The starting design is an antibody Fv, a heavy and a light variable domain, set against a sequence from a glutamyl-tRNA amidotransferase of the Patescibacteria group.

Target: MAQTKTIEQDLTTAMKQRDSLRVSTLRMVLAALKNEQIAKRRLLSSQEEIQVLQKEVKKRQDAIEWYKRGGRQELVDKETKEAEIVKEYLPLI

Starting design: VH: QVQLQQSGPEVVKPGASVKMSCKASGYTFTRYAMHWVRQKPGQGLDWIGYIQPSSGKTDYDEKFKGKATLTSDTSTSTAYMELSSLRSEDTAVYYCARVLPRSKNGRIMDYWGQGTLVTVSS VL: DIVMTQSPDSLAVSLGERVTMNCKSSQSLYSSNLLDNMLAWYQQKPGQSPKLLIYWASNRASGVPDRFSGSGSGTDFTLTISSVQAEDVAVYYCQQSRSSPTFGGGTKLEIK

Computed backbone of the complex, before any changes:
């Protein structure tokens, strides 16, 4: 659960800094991790945490493509920033 | 608001060393790696290496090992690069650049300093 | 090292024209962990430091006009300027970040 604990700590920091986008994004990520943990009825492995985070990135990539087709650049920008925040917790390679 | 202010130009003779600075402001210095890039006159960009200010960890491109030394001072939010045994071919502009994203996962340079010109002439 | 090859070396276009320039890597830049291609584009105007335009192949950096877009995946990438403006005169560099960073040789854009 290393990613989950790090995300919880970073959420606290983001709240103190009043970083509203980071706060909302990290809350959504923690909810996704909790939902997966409930579905598996046990704690997640580090690889399973990575898979949940990757799914959260993919959701945002798909939303970006949808908003681009609709000309909704402000929503493209928001989803891009959220995906970037989630990617901070993924290994490079 | 993010700003990287580099030290002024240097003119030195072959064989000398130079130490330049890159002062960061507008963000938490210890959360982001600092990368350094060389640009020789009229040429493209060469990656030199990086430093992680929180740990002091460094890594260098092979051709700069033994040539460049990267350090930082977290109390002043300043990164430094020292170039040793300078030769005429080391004449270049040297940039510091912050990495995107802020985590250890990025190597994409989102903010650059203005560059420090080092001229090595006899 | 991953070799980055840009083409063309230079081009000259009229204001308002659509421009494409290419960047090819010697190895795939896709990261299955990040679900993205580890490629960036930089703009360097005369006398200035480089400025990030595009990261992870297609994401526009903050403050970059909509006329700039990036595309491609794997080993083949394209930077497009949909309607060139006078202020777009610059050299454009691609950079891979999948390993120790390497840059392409640049594409110089001029206005006729």
């Amino acid at each position: 659960m290393a990613q989950t604990k790090t995300i919880e700590q970073d959420l606290t920091t983001a709240m103190k800094q009043r970083d509203s986008l980071r706060v909302s994004t990290l809350r959504m990520v923690l909810a996704a991790l909790k939902n997966e943990q409930i579905a598996k009825r046990r704690l997640l492995s580090s690889q399973e945490e990575i898979q949940v985070l990757q799914k959260e990135v993919k959701k945002r990539q798909d939303a970006i493509e949808w908003y681009k087709r609709g000309g909704r650049q402000e929503l493209v920008d928001k989803e891009t920033k959220e995906a970037e925040i989630v990617k901070e917790y993924l290994p490079l390679i | 608001q993010v700003q990287l202010q580099q030290s002024g130009p240097e003119v030195v003779k072959p064989g000398a060393s130079v130490k330049m600075s890159c002062k960061a402001s507008g963000y938490t210095f210890t959360r982001y790696a600092m990368h350094w890039v060389r640009q020789k006159p009229g040429q493209g960009l060469d990656w030199i290496g990086y430093i992680q200010p929180s740990s002091g960890k460094t890594d260098y491109d092979e051709k700069f090992k033994g040539k460049a030394t990267l350090t930082s001072d977290t109390s002043t939010s300043t990164a430094y690069m020292e170039l040793s045994s300078l030769r005429s071919e080391d004449t270049a502009v040297y940039y510091c650049a912050r990495v995107l994203p802020r985590s250890k996962n990025g190597r994409i340079m989102d903010y650059w300093g203005q560059g420090t010109l080092v001229t090595v002439s006899s | 090292d991953i070799v980055m090859t840009q083409s063309p070396d230079s081009l000259a276009v009229s204001l308002g024209e659509r421009v494409t320039m290419n960047c090819k890597s010697s190895q795939s830049l896709y990261s299955s962990n990040l679900l993205d291609n580890m490629l960036a584009w930089y703009q360097q105007k005369p006398g200035q430091s480089p400025k990030l335009l595009i990261y992870w192949a297609s994401n526009r950096a903050s403050g970059v006009p909509d006329r700039f877009s990036g595309s491609g995946s794997g080993t083949d990438f394209t930077l497009t300027i949909s309607s060139v403006q006078a202020e777009d005169v610059a050299v454009y560099y691609c950079q891979q970040s999948r390993s120790s960073p390497t840059f392409g040789g640049g594409t110089k854009l001029e206005i006729k």

Numbering runs sequentially along each chain, and binder residues are labelled heavy or light. All structures and effects described here come from computation, not from experiment.

The light chain makes most of the contact. Its first hypervariable loop, CDR-L1, lies across the target's helical Gln54, Val57, Gln61 and Lys87 and the tail running from Leu90 to Ile93. Light Asp36 forms a salt bridge with target Lys87, light Tyr55 hydrogen-bonds to target Glu84, and light Trp56 rests against both target residues. Heavy Arg102, in CDR-H3, meets target Glu88 close to the like charge of target Arg22.

Each variant is made from, and compared with, the working design, meaning the best so far.

## Variant 1: light 35 and 38

Introducing light p.Leu35Asn + p.Met38Leu greatly decreases predicted affinity. In the start, light Leu35 lies against target Gln54 and Val57 and bonds through its backbone to target Gln61, while light Met38 covers target Leu92 and Ile93. The variant cannot be placed reliably on the target, and the pair alone does not show which edit is responsible.

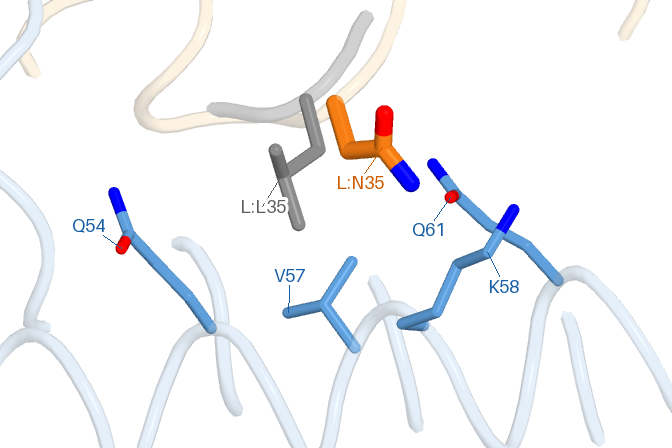
Light p.Leu35Asn laid onto the earlier pose near target Gln54, Val57, Lys58 and Gln61, with the old side chain gray, the new orange and target residues blue. The close-ups each come from a single predicted structure, whose polar contacts are dashed; the description keeps to bonds found in a majority of the models.

## Variant 2: light 35

Light p.Leu35Asn alone is predicted to weaken binding severely, again without a trustworthy pose. This edit is therefore sufficient for the loss. Asparagine is close to leucine in size but polar, and this version of the loop may depend on nonpolar contact with target Val57.

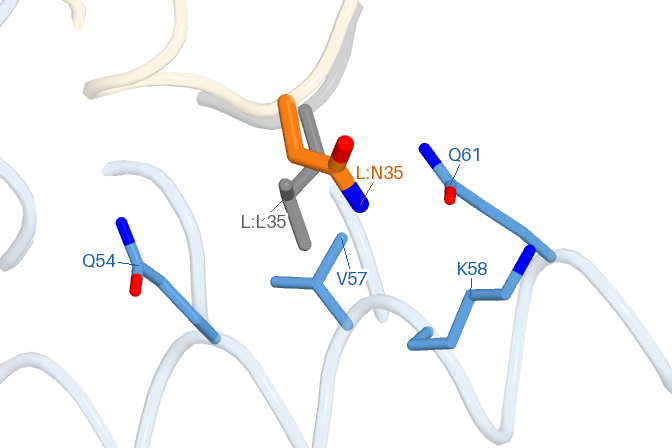
Light p.Leu35Asn laid onto the earlier pose, beside target Gln54, Val57, Lys58 and Gln61.

## Variant 3: light 34

The computed affinity of light p.Leu34Tyr, set against the working design, comes out behind. Light Leu34 sits against target Lys87 and Leu92. With the larger tyrosine the complex has no dependable arrangement, so contacts cannot explain the loss.

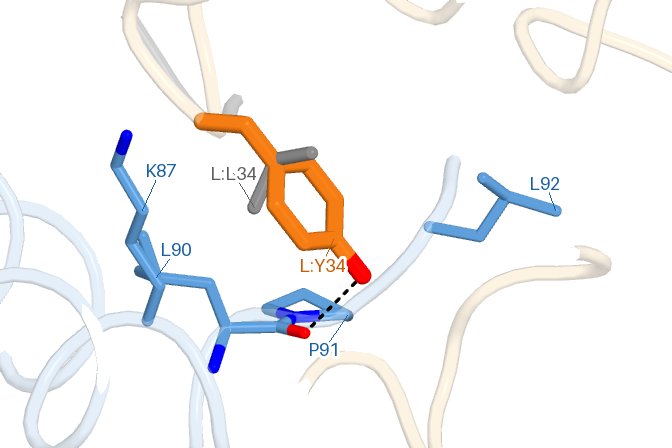
Light p.Leu34Tyr with target Lys87, Leu90, Pro91 and Leu92.

## Variant 4: heavy 105 and light 35

For heavy p.Asn105Gln + light p.Leu35Asn, the prediction is sharply reduced binding. Heavy Asn105 only grazes target Leu92 in the start, and the variant's placement is uncertain. Lengthening this amide fails to rescue the light-chain edit, and its own effect remains unknown.

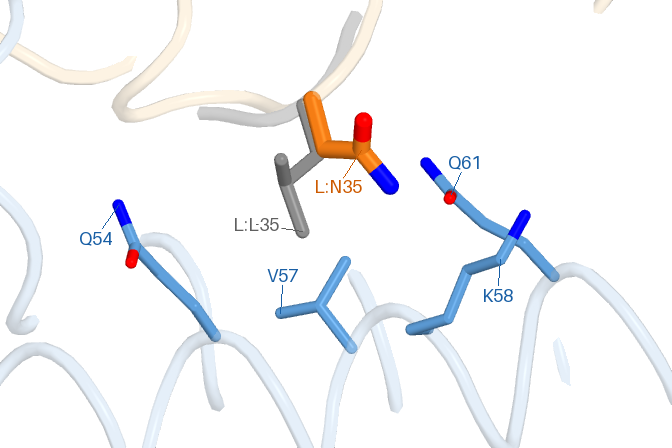
Light p.Leu35Asn overlaid on the earlier pose, with target Gln54, Val57, Lys58 and Gln61.

## Variant 5: light 36 and 55

Introducing light p.Asp36Asn + p.Tyr55Arg leaves predicted affinity about unchanged. Neutral light Asn36 gives up the salt bridge to target Lys87. At framework position 55, arginine replaces the hydrogen bond to target Glu84 with a salt bridge and also reaches target Thr80. One ion pair may compensate for the other, but the working design keeps neither edit.

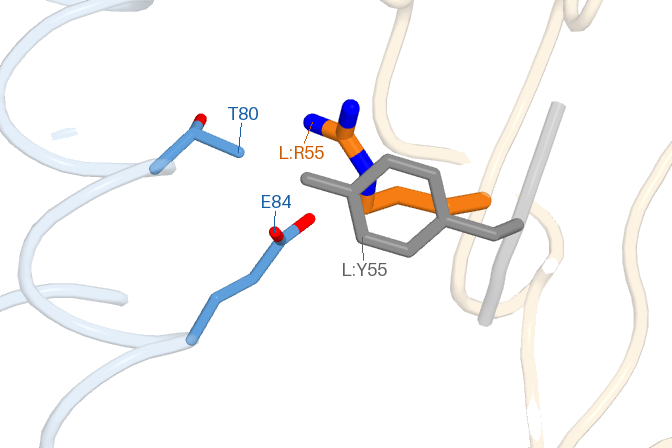
Light p.Tyr55Arg with target Thr80 and Glu84.

## Variant 6: light 31 and 34

Light p.Ser31Ile + p.Leu34Glu greatly weakens modelled binding, and no credible pose emerges. Isoleucine lacks the hydroxyl with which light Ser31 bonds to the backbone of target Leu92. Glutamate puts a charge where light Leu34 touches that same nonpolar residue, although target Lys87 is nearby. Either change could be costly.

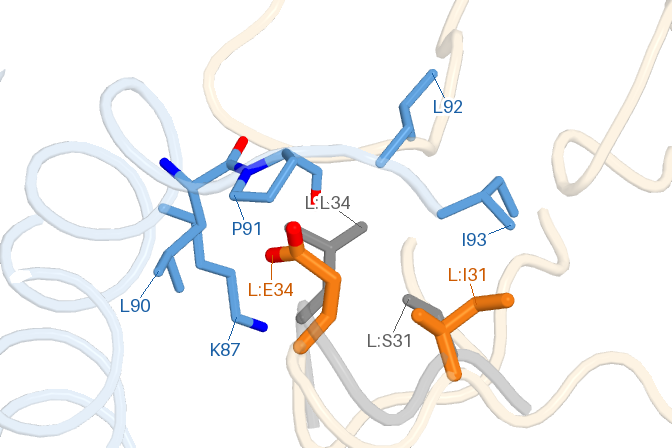
Light p.Ser31Ile + p.Leu34Glu laid onto the earlier pose, with target Lys87, Leu90, Pro91, Leu92 and Ile93.

## Variant 7: heavy 101

The predicted affinity of heavy p.Pro101Thr comes out ahead, and this variant becomes the working design. Neither proline nor threonine makes lasting contact with the target, but light Leu34 now reaches target Leu90. Proline restricts the backbone, so replacing it may let CDR-H3 and the neighbouring light chain settle differently. Any such effect is indirect.

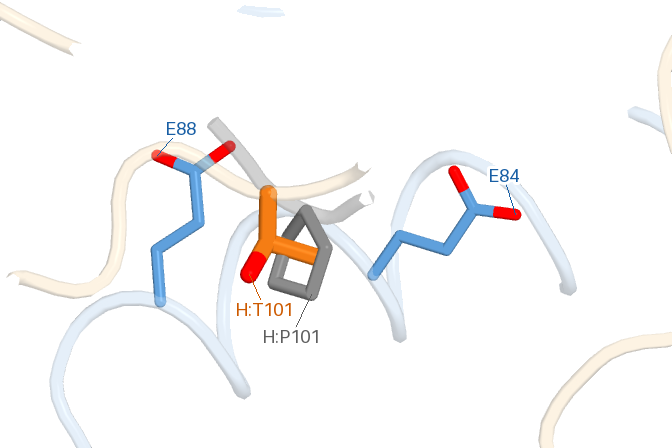
Heavy p.Pro101Thr with target Glu84 and Glu88.

## Variant 8: light 31

With light p.Ser31Ile, the computed result is reduced binding. Isoleucine touches target Leu92 but cannot keep serine's hydrogen bond to its backbone. Light Leu34 also loses target Lys87, and light Met38 loses target Leu92, despite new contacts elsewhere. A small polar side chain seems to seat the loop better here than a branched nonpolar one.

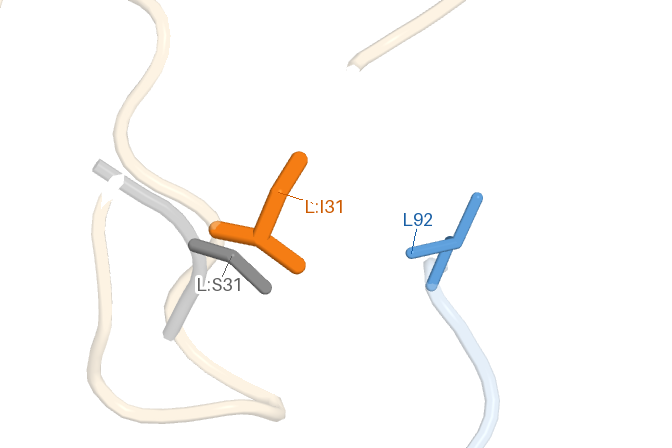
Light p.Ser31Ile beside target Leu92.

## Variant 9: light 34 and 98

Introducing light p.Leu34Val + p.Arg98Phe leaves expected affinity much as it was. The shorter valine keeps target Lys87 and Leu92 but no longer reaches target Leu90. In CDR-L3, light Arg98 lies against target Ile93, whereas phenylalanine only skims that residue and target Leu92. These small losses of contact show no net cost, and neither edit is carried forward.

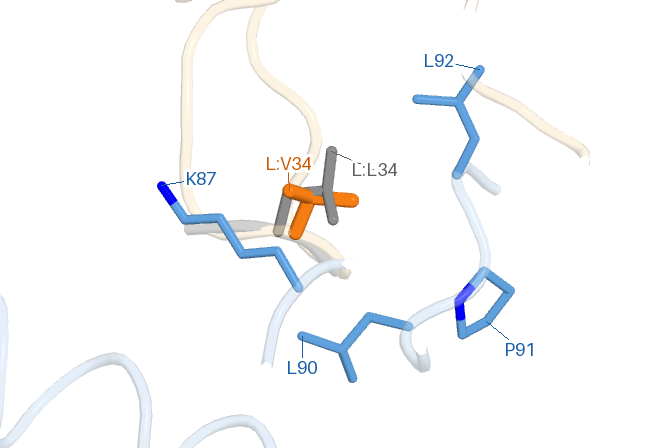
Light p.Leu34Val with target Lys87, Leu90, Pro91 and Leu92.

## Variant 10: light 98

Light p.Arg98Lys has essentially no predicted effect on binding. Lysine keeps the charge but drops the contact with target Ile93, and light Ser31 loses its bond to the backbone of target Leu92. Neither interaction appears indispensable in this setting. Arginine stays for now.

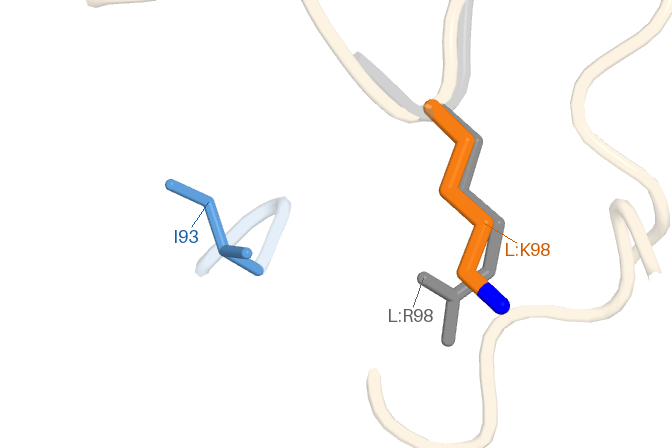
Light p.Arg98Lys beside target Ile93.

## Variant 11: light 55

The modelled affinity of light p.Tyr55Trp comes out behind. Tryptophan lies against target Thr80 and Glu84 but lacks tyrosine's hydrogen bond to the glutamate. Light Trp56 takes up that bond and loses contact with target Lys87. The bulkier ring probably disturbs its neighbour while offering the carboxylate less than tyrosine or arginine does.

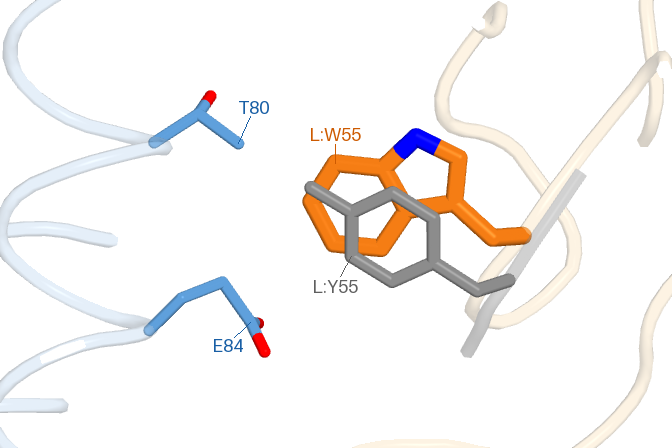
Light p.Tyr55Trp with target Thr80 and Glu84.

## Variant 12: heavy 102

For heavy p.Arg102Tyr, the prediction is reduced binding. Tyrosine removes the like-charge pairing with target Arg22, keeps contact with target Glu88 and adds a hydrogen bond to target Asp10, while light Met38 slips from target Leu92. These changes do not readily explain the result. Arginine's positive charge may be worth more beside the acidic residues than its repulsion costs.

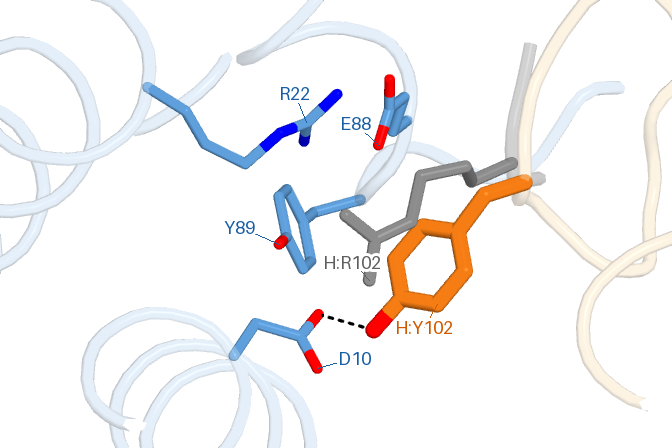
Heavy p.Arg102Tyr with target Asp10, Arg22, Glu88 and Tyr89.

## Variant 13: light 34 and 98

Introducing light p.Leu34Tyr + p.Arg98Phe increases predicted affinity, and both edits enter the working design. Light Tyr34 keeps leucine's contacts with target Lys87, Leu90 and Leu92 and adds hydrogen bonding to the lysine, including its backbone. Light Phe98 rests against target Ile93. Heavy Asn105 gains a bond to the backbone of target Leu90, and light Asn33 now bonds to target Gln54 through its side chain instead of its backbone.

Tyrosine alone fared worse in the starting design, so it presumably needs heavy Thr101, light Phe98 or both. This variant does not divide the credit between its edits.

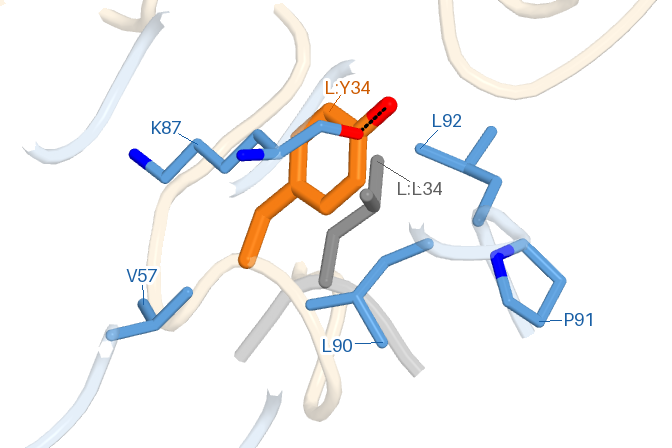
Light p.Leu34Tyr with target Val57, Lys87, Leu90, Pro91 and Leu92.

## Variant 14: light 35

Light p.Leu35Asn improves predicted binding and joins the working design. Leucine, by now against target Val57, Lys58 and Gln61, gives way to an amide that concentrates on the glutamine, with hydrogen bonds from both side chain and backbone. Light Asn33 regains contact with target Pro91.

The same edit was very damaging in the starting design. The intervening edits, perhaps especially the adjacent light Tyr34, may hold the loop where asparagine can find a polar partner.

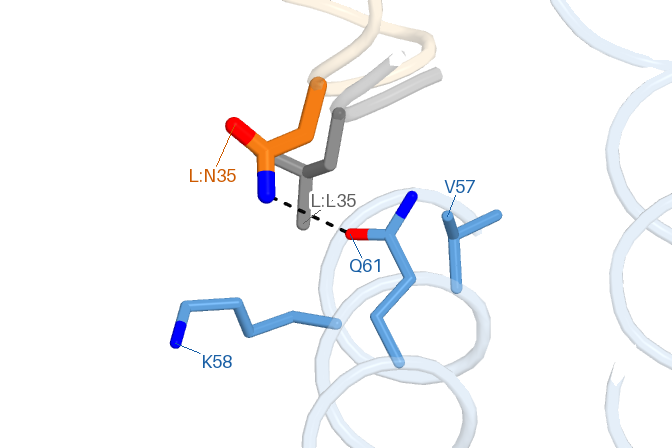
Light p.Leu35Asn with target Val57, Lys58 and Gln61.

## Variant 15: heavy 105

The computed affinity of heavy p.Asn105Ile comes out behind. Both side chains touch target Leu92, but only asparagine hydrogen-bonds to the backbone of target Leu90. That bond is the likely difference: even a hydrophobic tail exposes polar backbone groups that benefit from a partner.

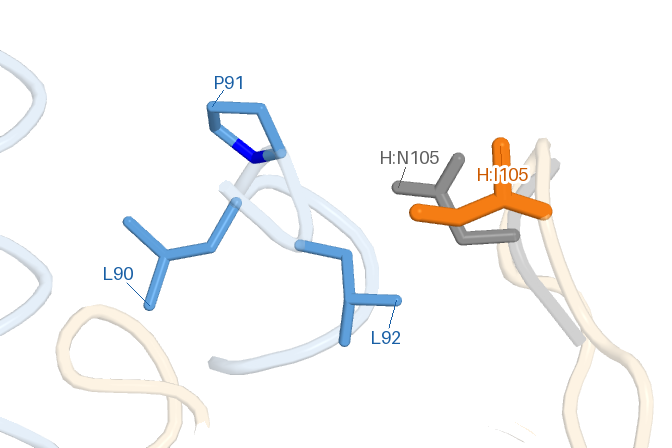
Heavy p.Asn105Ile with target Leu90, Pro91 and Leu92.

## Variant 16: light 32 and 38

With light p.Ser32Ala + p.Met38Leu, the prediction is little change in binding. Light position 32 is marginal to the interface with either side chain, and leucine preserves methionine's nonpolar contact with target Leu92. Light Ser31 and Asn33 lose some contact without evident cost. These conservative edits seem tolerated but are not kept.

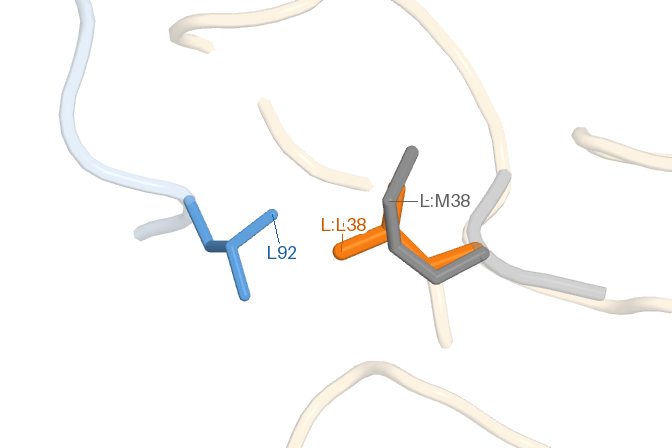
Light p.Met38Leu beside target Leu92.

## Variant 17: light 34

Introducing light p.Tyr34Leu, a return to the original residue, greatly decreases predicted affinity. Leucine still touches target Lys87, Leu90 and Leu92. However, the side-chain bond to the backbone of target Lys87 disappears, as does the bond this position's own backbone now makes to target Gln61. The reversal isolates tyrosine's importance in the current loop and suggests that nonpolar contact alone is insufficient.

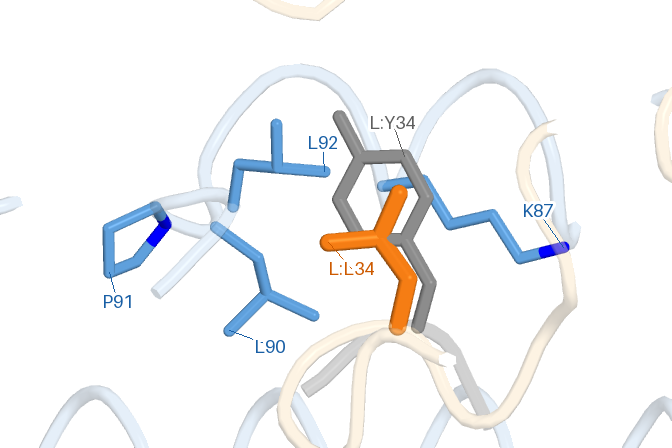
Light p.Tyr34Leu with target Lys87, Leu90, Pro91 and Leu92.

## Variant 18: light 33

Light p.Asn33Leu is predicted to weaken binding severely. Asparagine links target Gln54 and the backbone of target Pro91 through hydrogen bonds, whereas leucine merely touches them. Light Ser31 and Tyr34 also lose their bonds to the backbone of target Leu92 and Lys87, respectively, and new contacts elsewhere do not compensate. The amide appears to organize the loop around it.

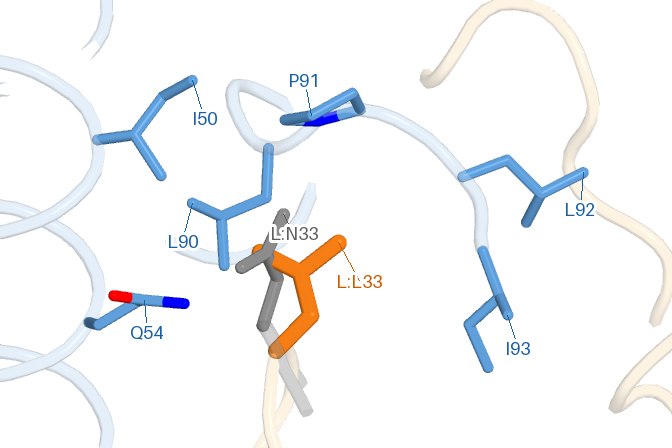
Light p.Asn33Leu with target Ile50, Gln54, Leu90, Pro91, Leu92 and Ile93.

## What the target asks of a binder

The best design is variant 14, carrying heavy p.Pro101Thr and light p.Leu34Tyr + p.Leu35Asn + p.Arg98Phe. Its interface is modelled with confidence, and its predicted binding is far better than that of the start.

Final design: VH: QVQLQQSGPEVVKPGASVKMSCKASGYTFTRYAMHWVRQKPGQGLDWIGYIQPSSGKTDYDEKFKGKATLTSDTSTSTAYMELSSLRSEDTAVYYCARVLTRSKNGRIMDYWGQGTLVTVSS VL: DIVMTQSPDSLAVSLGERVTMNCKSSQSLYSSNYNDNMLAWYQQKPGQSPKLLIYWASNRASGVPDRFSGSGSGTDFTLTISSVQAEDVAVYYCQQSFSSPTFGGGTKLEIK

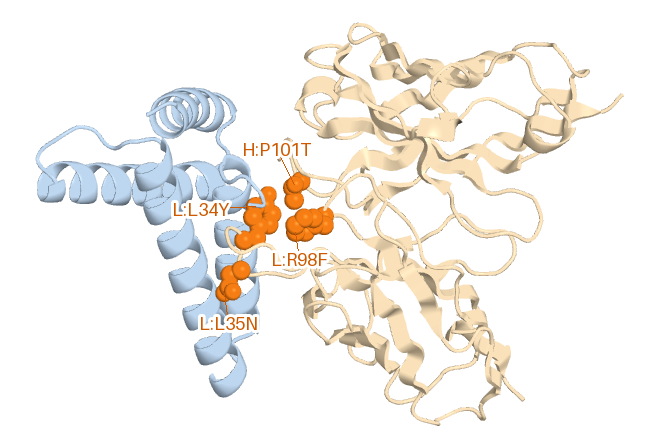
The final complex, with the target pale blue, the binder pale orange and side chains that differ from the start as orange spheres.

The predictions favor a CDR-L1 that hydrogen-bonds to both the target's helices and its tail. Light 33 calls for an amide between target Gln54 and Pro91. Light 34 suits tyrosine, which covers target Leu90 and Leu92 while bonding to the backbone of target Lys87. Light 35 suits asparagine facing target Gln61. The last two preferences hold only alongside other edits, since each substitution is unfavorable by itself in the starting design.

Around this core, the models favor small, polar light Ser31 and the amide of heavy Asn105 against the tail's backbone, a nonpolar side chain at light 38 against target Leu92, and a polar partner for target Glu84 at light 55. Light Asp36 and Trp56 attend target Lys87, and light Phe98 meets target Ile93, though none is tested alone. In CDR-H3, threonine is preferred to proline at heavy 101, and arginine to tyrosine at heavy 102.

The main thing the predictions argue against is trading hydrogen bonds for hydrophobic bulk: isoleucine at light 31 or heavy 105, leucine at light 33 or at light 34 in the finished loop, and tryptophan at light 55.